Antibody mutations at the surface of an acyl carrier protein

The target is an acyl carrier protein from Pseudonocardiaceae: MNAVVVERAGEIKELVCRVLEIEPEKVSDTDLFTDDLGADSMKLIELLANLEIEFDVEIDEDEIERLVNLRGVYDVLSAALDA

The starting binder is an antibody Fv: VH: EVQLVESGGGLVQPGGSLRLSCAASGFTFSTRRMNWVRQAPGKGLEWVGEIRSYARSYTTHYAESVKGRFTISRDDSKNSLYLQMNSLKTEDTAVYYCARFGFIEMPGGGLVLLLDPWGQGTTVTVSS VL: DIVMTQTPLSLSVTPGQPASISCKSSQSLVAFYGRNKLNWVLQKPGQSPQRLIYEASIRDSGVPDRFSGSGSGTDFTLKISRVEAEDVGVYYCMQTYELPTFGQGTKLEIK

In silico complex, binder last:
């Protein structure tokens, strides 16, 4: 796990919850954004864009299939920062 | 509406060259992996190759049958995909489609990438 | 590269009868979260290919429920419970686990 992701995990969670319009207090790393938390799947495209801007990275569009929970977000962002 | 329109097909002799174009509209072209697929007369579909986005340094990959003879390129400022075909053989005679990986929302949520849409194709005939 | 093998390559069916098409991959198509990166595509006469099934078993929008996909890993099946005249065409399985590859196609005809 990239050190930036580890250090800023709370900030990443807040960004994710803001974009997906979910309550951060009830979110585990493995809760599914859509099935468990009721997020709109089409906002995942917006989430990808926000992560790129916030962390100044480019993320392959193929990675959107991994944006299903916070663990997926951390993994995708870690891989982009390590690149 | 997402659209892909191929052009540049025609008749060419064996050993010749031809350049195909695909004009894209209705989506953010610069971020998407793009593909060429072909279909010889009376035959099945054959993937020809891909070009990745800027985020993956425009890396290309090719089917073995065309490697070294075909080159895929793109111009993101023109929303255009290209296929340069050199050293053409009669077996390269086909309808050539461009295709995008598009997003589809799954039942139960989440997105998947699928080869969608396909253009309507442009015909290349390699014959003496 | 992943080789996709379809059987049969040709199928002649009486209207109203079932049809079944097998697709085998040279390696597992299971990706993240247990997803099978296997698609079924239909090319009707004179038309561009169109998607029927994605993720091995999910019907695309507008596809009749007489079409069903099943299987996992390396073995996949497309079934048509009652073949209709409009189902004529060539059916391809296609993997998107890595660089896309297609099966040889199965031509469905009405007899």
């Amino acid at each position: 796990m990239n050190a930036v992701v580890v250090e800023r995990a709370g900030e990443i969670k807040e960004l994710v919850c803001r974009v997906l319009e979910i309550e951060p207090e009830k979110v585990s790393d493995t809760d599914l954004f859509t099935d468990d938390l009721g997020a709109d799947s089409m906002k995942l495209i917006e989430l990808l864009a926000n992560l790129e801007i916030e962390f100044d990275v480019e993320i392959d569009e193929d990675e959107i299939e991994r944006l299903v929970n916070l663990r997926g977000v951390y993994d995708v962002l870690s891989a982009a920062l390590d690149a | 509406e997402v659209q892909l329109v191929e052009s540049g097909g025609g008749l060419v002799q064996p050993g010749g060259s031809l350049r195909l174009s695909c004009a894209a509209s209705g989506f953010t072209f610069s971020t998407r992996r793009m593909n060429w697929v072909r279909q010889a007369p009376g035959k099945g579909l054959e993937w020809v190759g891909e070009i990745r986005s800027y985020a993956r340094s425009y890396t290309t990959h090719y089917a073995e049958s065309v490697k070294g003879r075909f080159t895929i390129s793109r111009d993101d400022s023109k929303n255009s995909l290209y296929l340069q075909m050199n050293s053409l053989k009669t077996e390269d005679t086909a309808v050539y489609y461009c295709a995008r990986f598009g997003f589809i929302e799954m039942p139960g949520g989440g997105l998947v990438l699928l080869l969608d849409p396909w253009g309507q194709g442009t015909t290349v005939t390699v014959s003496s | 590269d992943i080789v996709m093998t379809q059987t049969p390559l040709s199928l002649s069916v009486t209207p109203g009868q079932p049809a079944s098409i097998s697709c085998k991959s040279s390696q597992s198509l299971v990706a993240f979260y247990g997803r099978n990166k296997l698609n079924w595509v239909l090319q009707k006469p004179g038309q561009s290919p169109q998607r029927l099934i994605y993720e091995a078993s999910i019907r695309d929008s507008g596809v009749p429920d007489r079409f069903s996909g099943s299987g996992s890993g390396t073995d996949f099946t497309l079934k048509i419970s009652r073949v209709e005249a409009e189902d004529v065409g060539v059916y391809y399985c296609m993997q998107t686990y890595e660089l896309p590859t297609f099966g040889q196609g199965t031509k469905l005809e009405i007899k």

The site is largely helical. Target Leu44, Ile45 and Ile64 form a hydrophobic patch beside Ser41, bordered by the acidic Asp60, Glu61, Asp62 and Glu65. Heavy Phe103 and Leu111 in CDR-H3 cover the patch, while heavy Arg33, heavy Arg52 and light Lys37 form salt bridges along the acidic border. In CDR-L1, light Phe32 and Tyr33 lie against target Arg66, and the tyrosine also reaches target Val68.

Binder residues are labelled heavy or light and numbered sequentially along each chain. Every structure and binding effect here is computed rather than measured. Each trial modifies the best design so far, called the reference, and is compared with it.

Trial 1 combines heavy p.Thr31Ala and p.Leu113Ile with light p.Tyr33Leu and p.Arg35Phe, and it underperforms badly in silico. In the reference, heavy Leu113 rests on target Glu61 and Asp62, while light Tyr33 and Arg35 hydrogen-bond to the target backbone at Arg66 and Glu65, respectively. Heavy Thr31 only grazes the target. Losing the polar light-chain groups could be costly, but the variant has no reliable modelled pose, and no single mutation can be blamed.

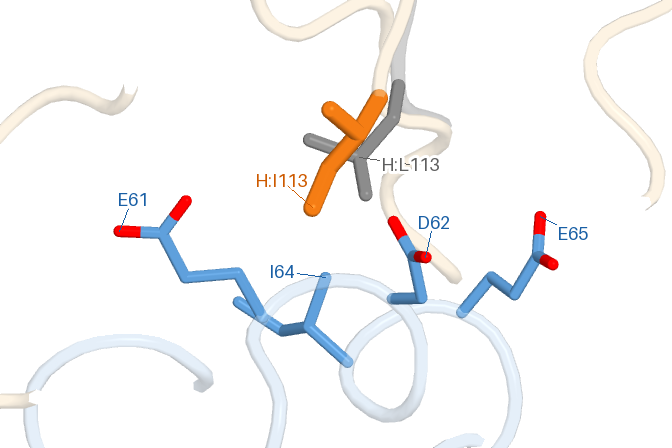
Heavy p.Leu113Ile is shown with the old side chain in gray, the new one in orange, and target Glu61, Asp62, Ile64 and Glu65 in blue. Only one of the repeated predictions is pictured each time, with dashes for its possible hydrogen bonds; the discussion ignores those that don't recur across predictions.

Trial 2 makes heavy p.Phe103Tyr, heavy p.Met106Leu and light p.Phe32Tyr. Predicted affinity increases, and this becomes the reference. Both rings keep their partners, heavy Tyr103 on target Ile45 and Ile64, and light Tyr32 on target Arg66. Heavy position 106 has no persistent contact. Elsewhere, heavy Arg33 gains a salt bridge to target Glu61, and light Glu55 no longer sits near the like-charged target Glu65. Better electrostatics may contribute, though the credit belongs to the set.

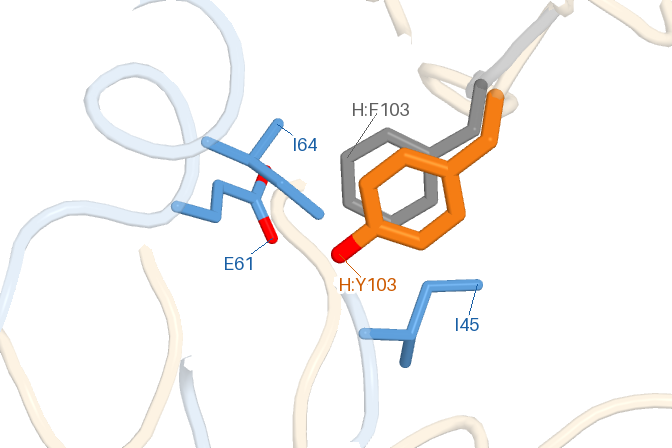
Heavy p.Phe103Tyr is shown with target Ile45, Glu61 and Ile64.

Trial 3, light p.Tyr32Lys, is predicted to impair binding severely. The tyrosine lies against target Arg66, so lysine would replace an aromatic surface with a positive charge beside another positive charge. Repulsion is a reasonable inference, although the variant cannot be placed with confidence.

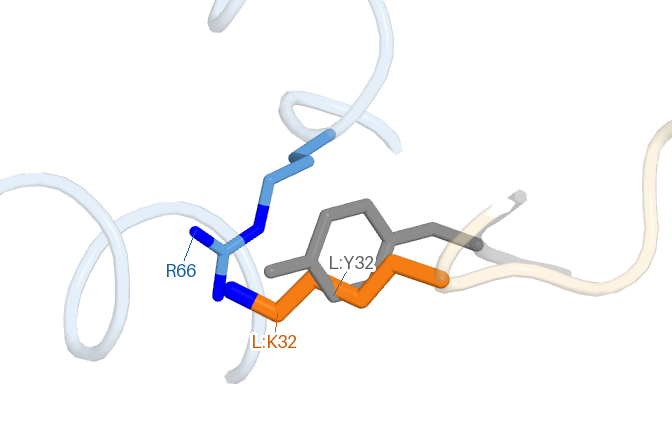
Light p.Tyr32Lys is overlaid on the reference pose beside target Arg66.

In trial 4, light p.Tyr33Asn is computed to be strongly unfavorable. Tyrosine packs against target Arg66 and Val68 and hydrogen-bonds to the Arg66 backbone, whereas asparagine only brushes target Glu65 and Val68. Light Arg35 also loses its bond to the target backbone, and heavy Arg33 its bridge to target Glu61. Asparagine is probably too short to stand in for the ring.

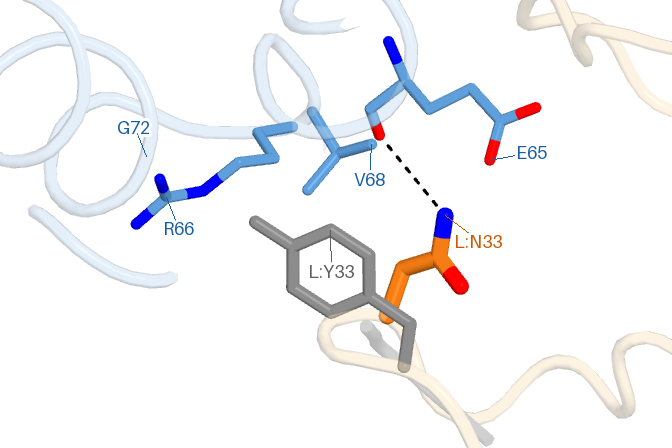
Light p.Tyr33Asn is shown with target Glu65, Arg66, Val68 and Gly72.

Trial 5 brings together heavy p.Tyr54Gly, p.Gly102Ala and p.Ile104Thr with light p.Thr96Asp. The variant outperforms the reference in silico and replaces it. These positions, in CDR-H2, CDR-H3 and CDR-L3, have no lasting target contact before or after, so contacts do not explain the gain. An effect on loop shape is possible.

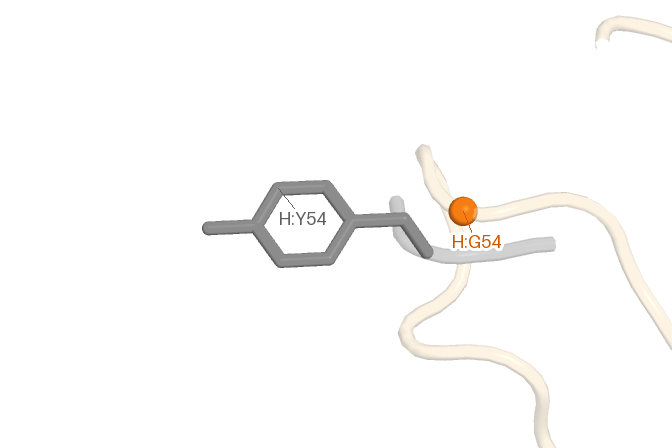
Heavy p.Tyr54Gly is shown, with no target residue close enough to draw.

With light p.Pro100Ile in trial 6, predicted affinity decreases. Neither residue at this CDR-L3 position steadily touches the target. Even so, heavy Arg56 loses the salt bridge it now makes with target Glu52, and light Tyr32 loses a hydrogen bond to target Arg66, while heavy Arg52 gains a bridge to target Asp62. The rigid proline may help position the surrounding loops.

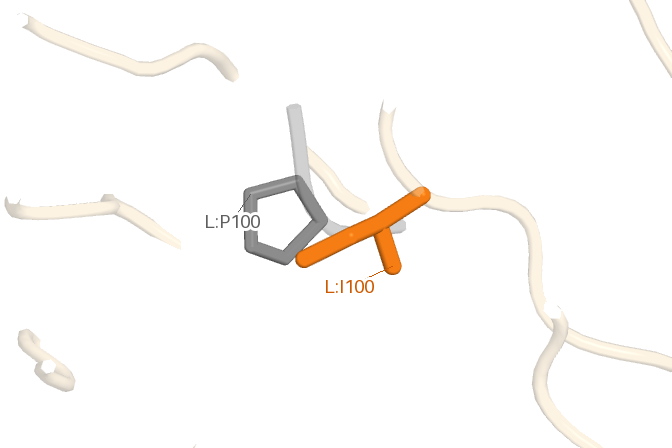
Light p.Pro100Ile is shown, with no target residue in drawing range.

Trial 7 introduces heavy p.Arg32Pro, p.Arg56Lys, p.Gly108Ala and p.Gly109Ala, and the variant is predicted to bind far more weakly. In the reference, heavy Arg56 pairs with target Glu52, packs against Glu58 and bonds to the Ile59 backbone. The backbone of heavy Gly108 bonds to target Thr34, heavy Gly109 skims the surface, and heavy Arg32 has no stable contact. No dependable pose emerges. Lysine's shorter reach and reduced backbone freedom at the other positions are both candidate causes.

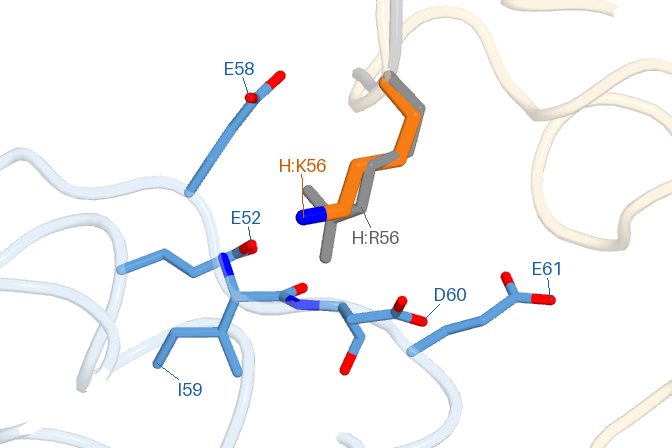
Heavy p.Arg56Lys is overlaid on the reference pose near target Glu52, Glu58 and Ile59.

Trial 8 tests heavy p.Arg56Ser alone, and it underperforms in silico. Serine gives up the arginine's bonds to target Glu52 and Ile59 and scarcely reaches target Glu58 and Asp60. A new bridge from heavy Arg52 to target Asp62 apparently does not compensate. This acidic edge seems to suit a long, positive side chain.

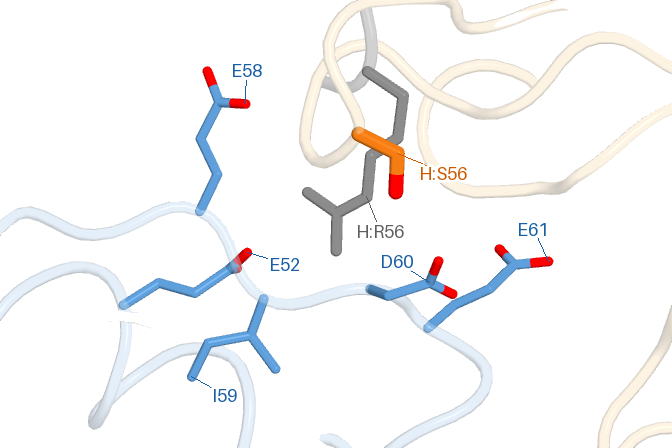
Heavy p.Arg56Ser is shown with target Glu52, Glu58, Ile59 and Asp60.

Trial 9, heavy p.Phe101Lys, is predicted to improve binding and is carried into the reference. Neither side chain holds a target contact, but nearby heavy Tyr103 gains packing and a hydrogen bond with target Glu61. The lysine may adjust CDR-H3, and its charge may also complement the acidic target from a distance.

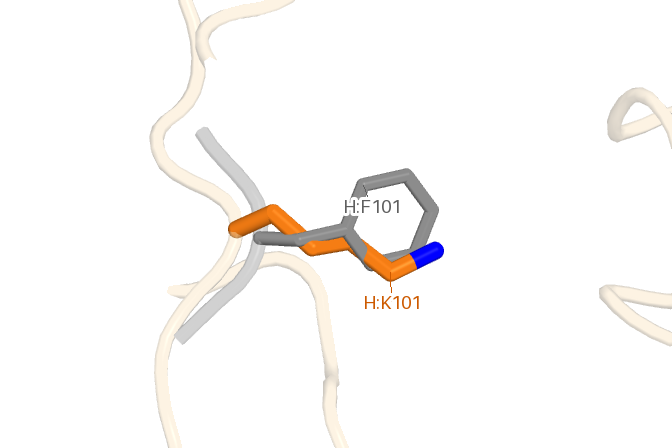
Heavy p.Phe101Lys is shown, with no target residue near enough to include.

In trial 10, light p.Tyr32Glu is computed to be unfavorable. Glutamate still lies against target Arg66 and exchanges the hydrogen bond for a salt bridge. The like-charge approach of light Glu55 to target Glu65, present again in the reference, also disappears. These changes look helpful, so the contacts do not explain the result. A ring may simply be worth more here than a charge pair.

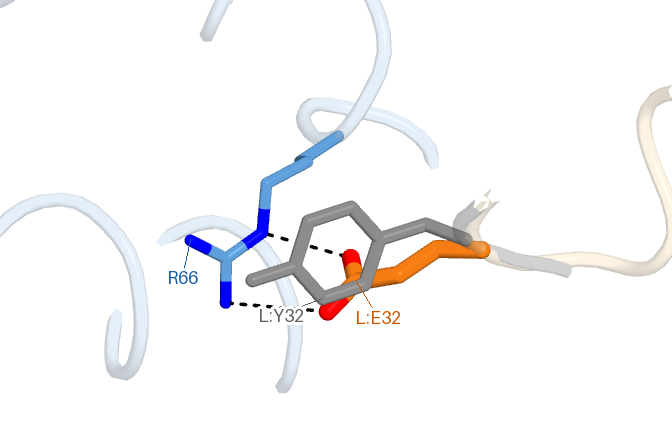
Light p.Tyr32Glu is shown beside target Arg66.

Trial 11 makes light p.Tyr33Asp, and predicted affinity decreases sharply. The hydrogen bond and packing at target Arg66 and Val68 vanish, leaving a glancing contact with target Glu65. Charge repulsion may add to the cost, but neutral asparagine also fares very poorly, which points to lost reach and bulk.

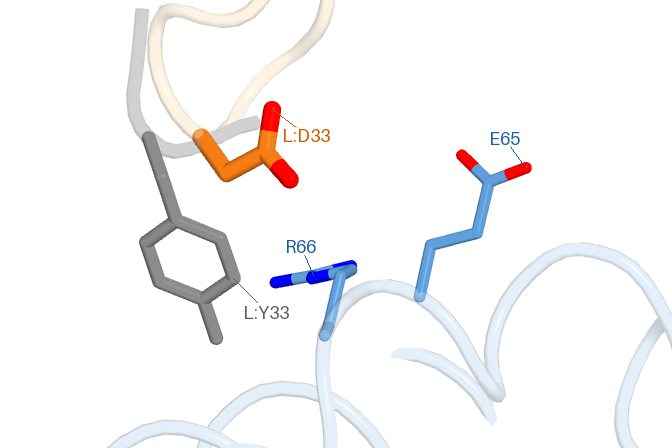
Light p.Tyr33Asp is shown near target Glu65 and Arg66, with the old binder laid onto the new pose.

Trial 12 combines heavy p.Gly54Tyr and p.Asp116Glu with light p.Tyr32Phe, giving a variant predicted to bind more weakly. Phenylalanine stays against target Arg66 but lacks the hydroxyl for the hydrogen bond. Neither heavy position engages the target steadily. The lost bond is the visible change, but this trial cannot establish it as the cause.

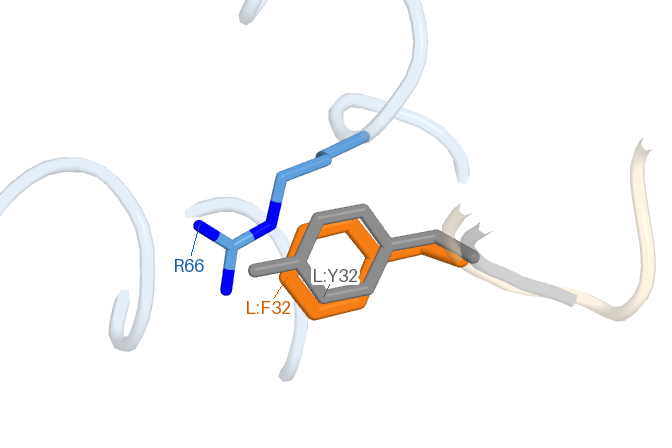
Light p.Tyr32Phe, one of this trial's mutations, is shown beside target Arg66.

Trial 13 isolates light p.Tyr32Phe, and predicted affinity is essentially unchanged, so the reference keeps its tyrosine. Again the packing on target Arg66 survives without the hydrogen bond, suggesting that the ring matters more than the hydroxyl. The decline in trial 12 therefore probably involves one or both heavy mutations.

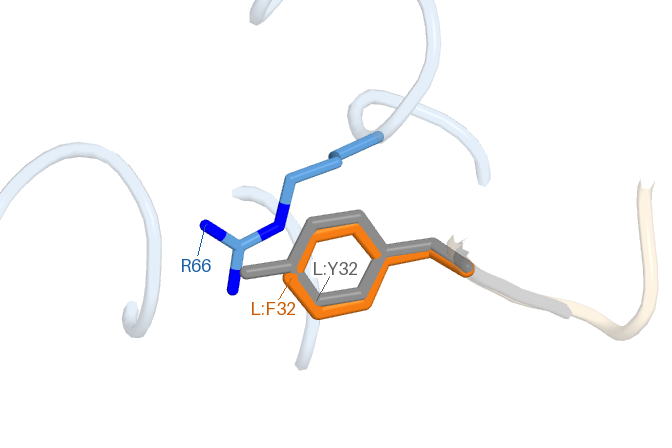
Light p.Tyr32Phe, made on its own, is shown beside target Arg66.

Trial 14 joins heavy p.Gly110Leu to light p.Tyr32Arg and p.Tyr33Arg, and it greatly underperforms in silico. In the reference, the heavy Gly110 backbone bonds to target Ser41, and both tyrosines rest on target Arg66. Leucine might crowd the first site, and the arginines might be repelled at the second. Without a trustworthy pose, both ideas remain conjecture.

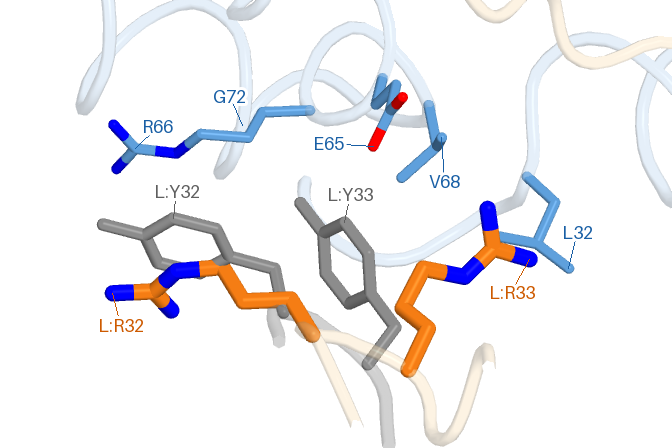
Light p.Tyr32Arg and p.Tyr33Arg are shown with target Leu32, Glu65, Arg66 and Val68.

In trial 15, heavy p.Arg56Ser, p.Tyr103Phe and p.Gly110Leu together are computed to be highly unfavorable. The bound arrangement is uncertain, but the mutations remove the charge that pairs with target Glu52 and the hydroxyl that bonds to target Glu61, and add bulk near target Ser41. The serine alone costs less in trial 8, on an earlier reference. Heavy Leu110, shared with trial 14, is suspect but is not tested alone.

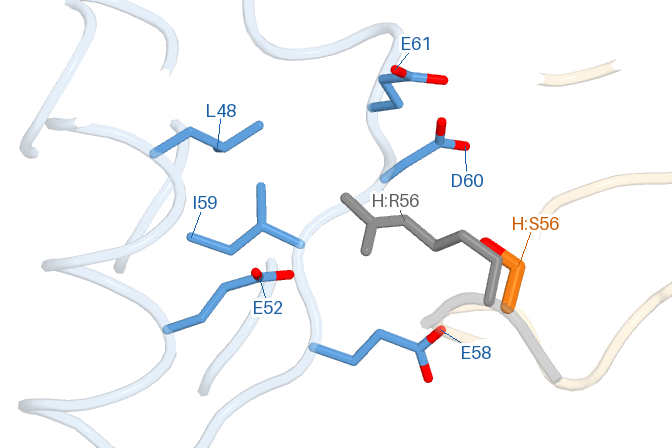
Heavy p.Arg56Ser is overlaid on the reference pose near target Glu52, Glu58 and Ile59.

Trial 16 pairs heavy p.Tyr103Phe with light p.Tyr32Ser and p.Tyr33Arg, a set predicted to impair binding. Heavy Phe103 and light Ser32 keep their packing but lose hydrogen bonds to target Glu61 and Arg66, respectively. Light Arg33 holds target Val68 but lets go of Arg66, and the bonds from heavy Leu113 and light Arg35 to target Glu65 disappear. Arginine's longer reach may explain why the decline is milder than with asparagine or aspartate at light position 33.

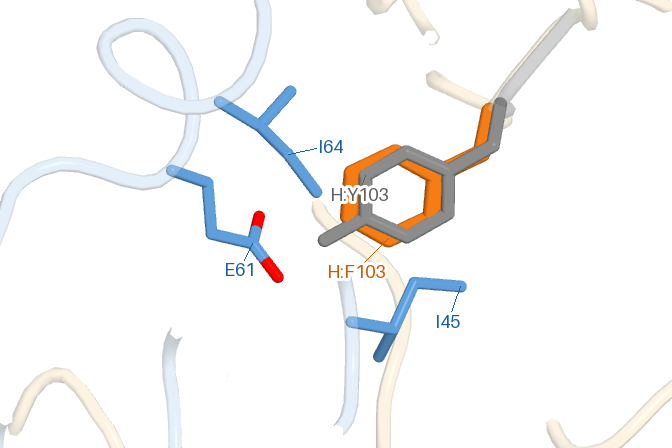
Heavy p.Tyr103Phe is shown with target Ile45, Glu61 and Ile64.

The best design overall is the one from trial 9: VH: EVQLVESGGGLVQPGGSLRLSCAASGFTFSTRRMNWVRQAPGKGLEWVGEIRSGARSYTTHYAESVKGRFTISRDDSKNSLYLQMNSLKTEDTAVYYCARKAYTELPGGGLVLLLDPWGQGTTVTVSS VL: DIVMTQTPLSLSVTPGQPASISCKSSQSLVAYYGRNKLNWVLQKPGQSPQRLIYEASIRDSGVPDRFSGSGSGTDFTLKISRVEAEDVGVYYCMQDYELPTFGQGTKLEIK

It carries heavy p.Tyr54Gly, p.Phe101Lys, p.Gly102Ala, p.Phe103Tyr, p.Ile104Thr and p.Met106Leu, with light p.Phe32Tyr and p.Thr96Asp. It far outperforms the starting design in silico, and its interface is modelled with confidence.

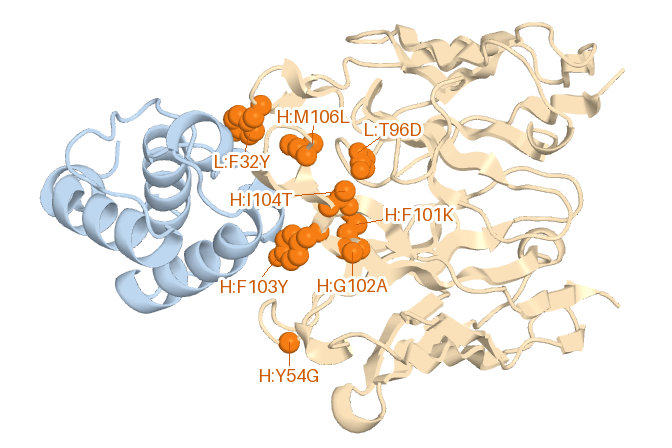
The final complex shows the target in pale blue, the binder in pale orange, and side chains that differ from the start as orange spheres.

Against this target, the predictions favor covering the hydrophobic patch with heavy Leu111 and Tyr103, the latter also bonding to target Glu61. They favor positive side chains along the acidic border, with heavy Arg56 the directly tested case and heavy Arg32, Arg33 and Arg52 and light Lys37 also forming modelled salt bridges. Around target Arg66 and Val68 they favor rings: tyrosine or phenylalanine at light position 32, and tyrosine at light position 33. Away from direct contact, they prefer heavy Lys101 and light Pro100. They argue against charge at light position 32, short polar residues at light position 33 and serine at heavy position 56. More tentatively, they argue against replacing heavy Gly108 to Gly110, where the loop backbone meets target Thr34 and Ser41.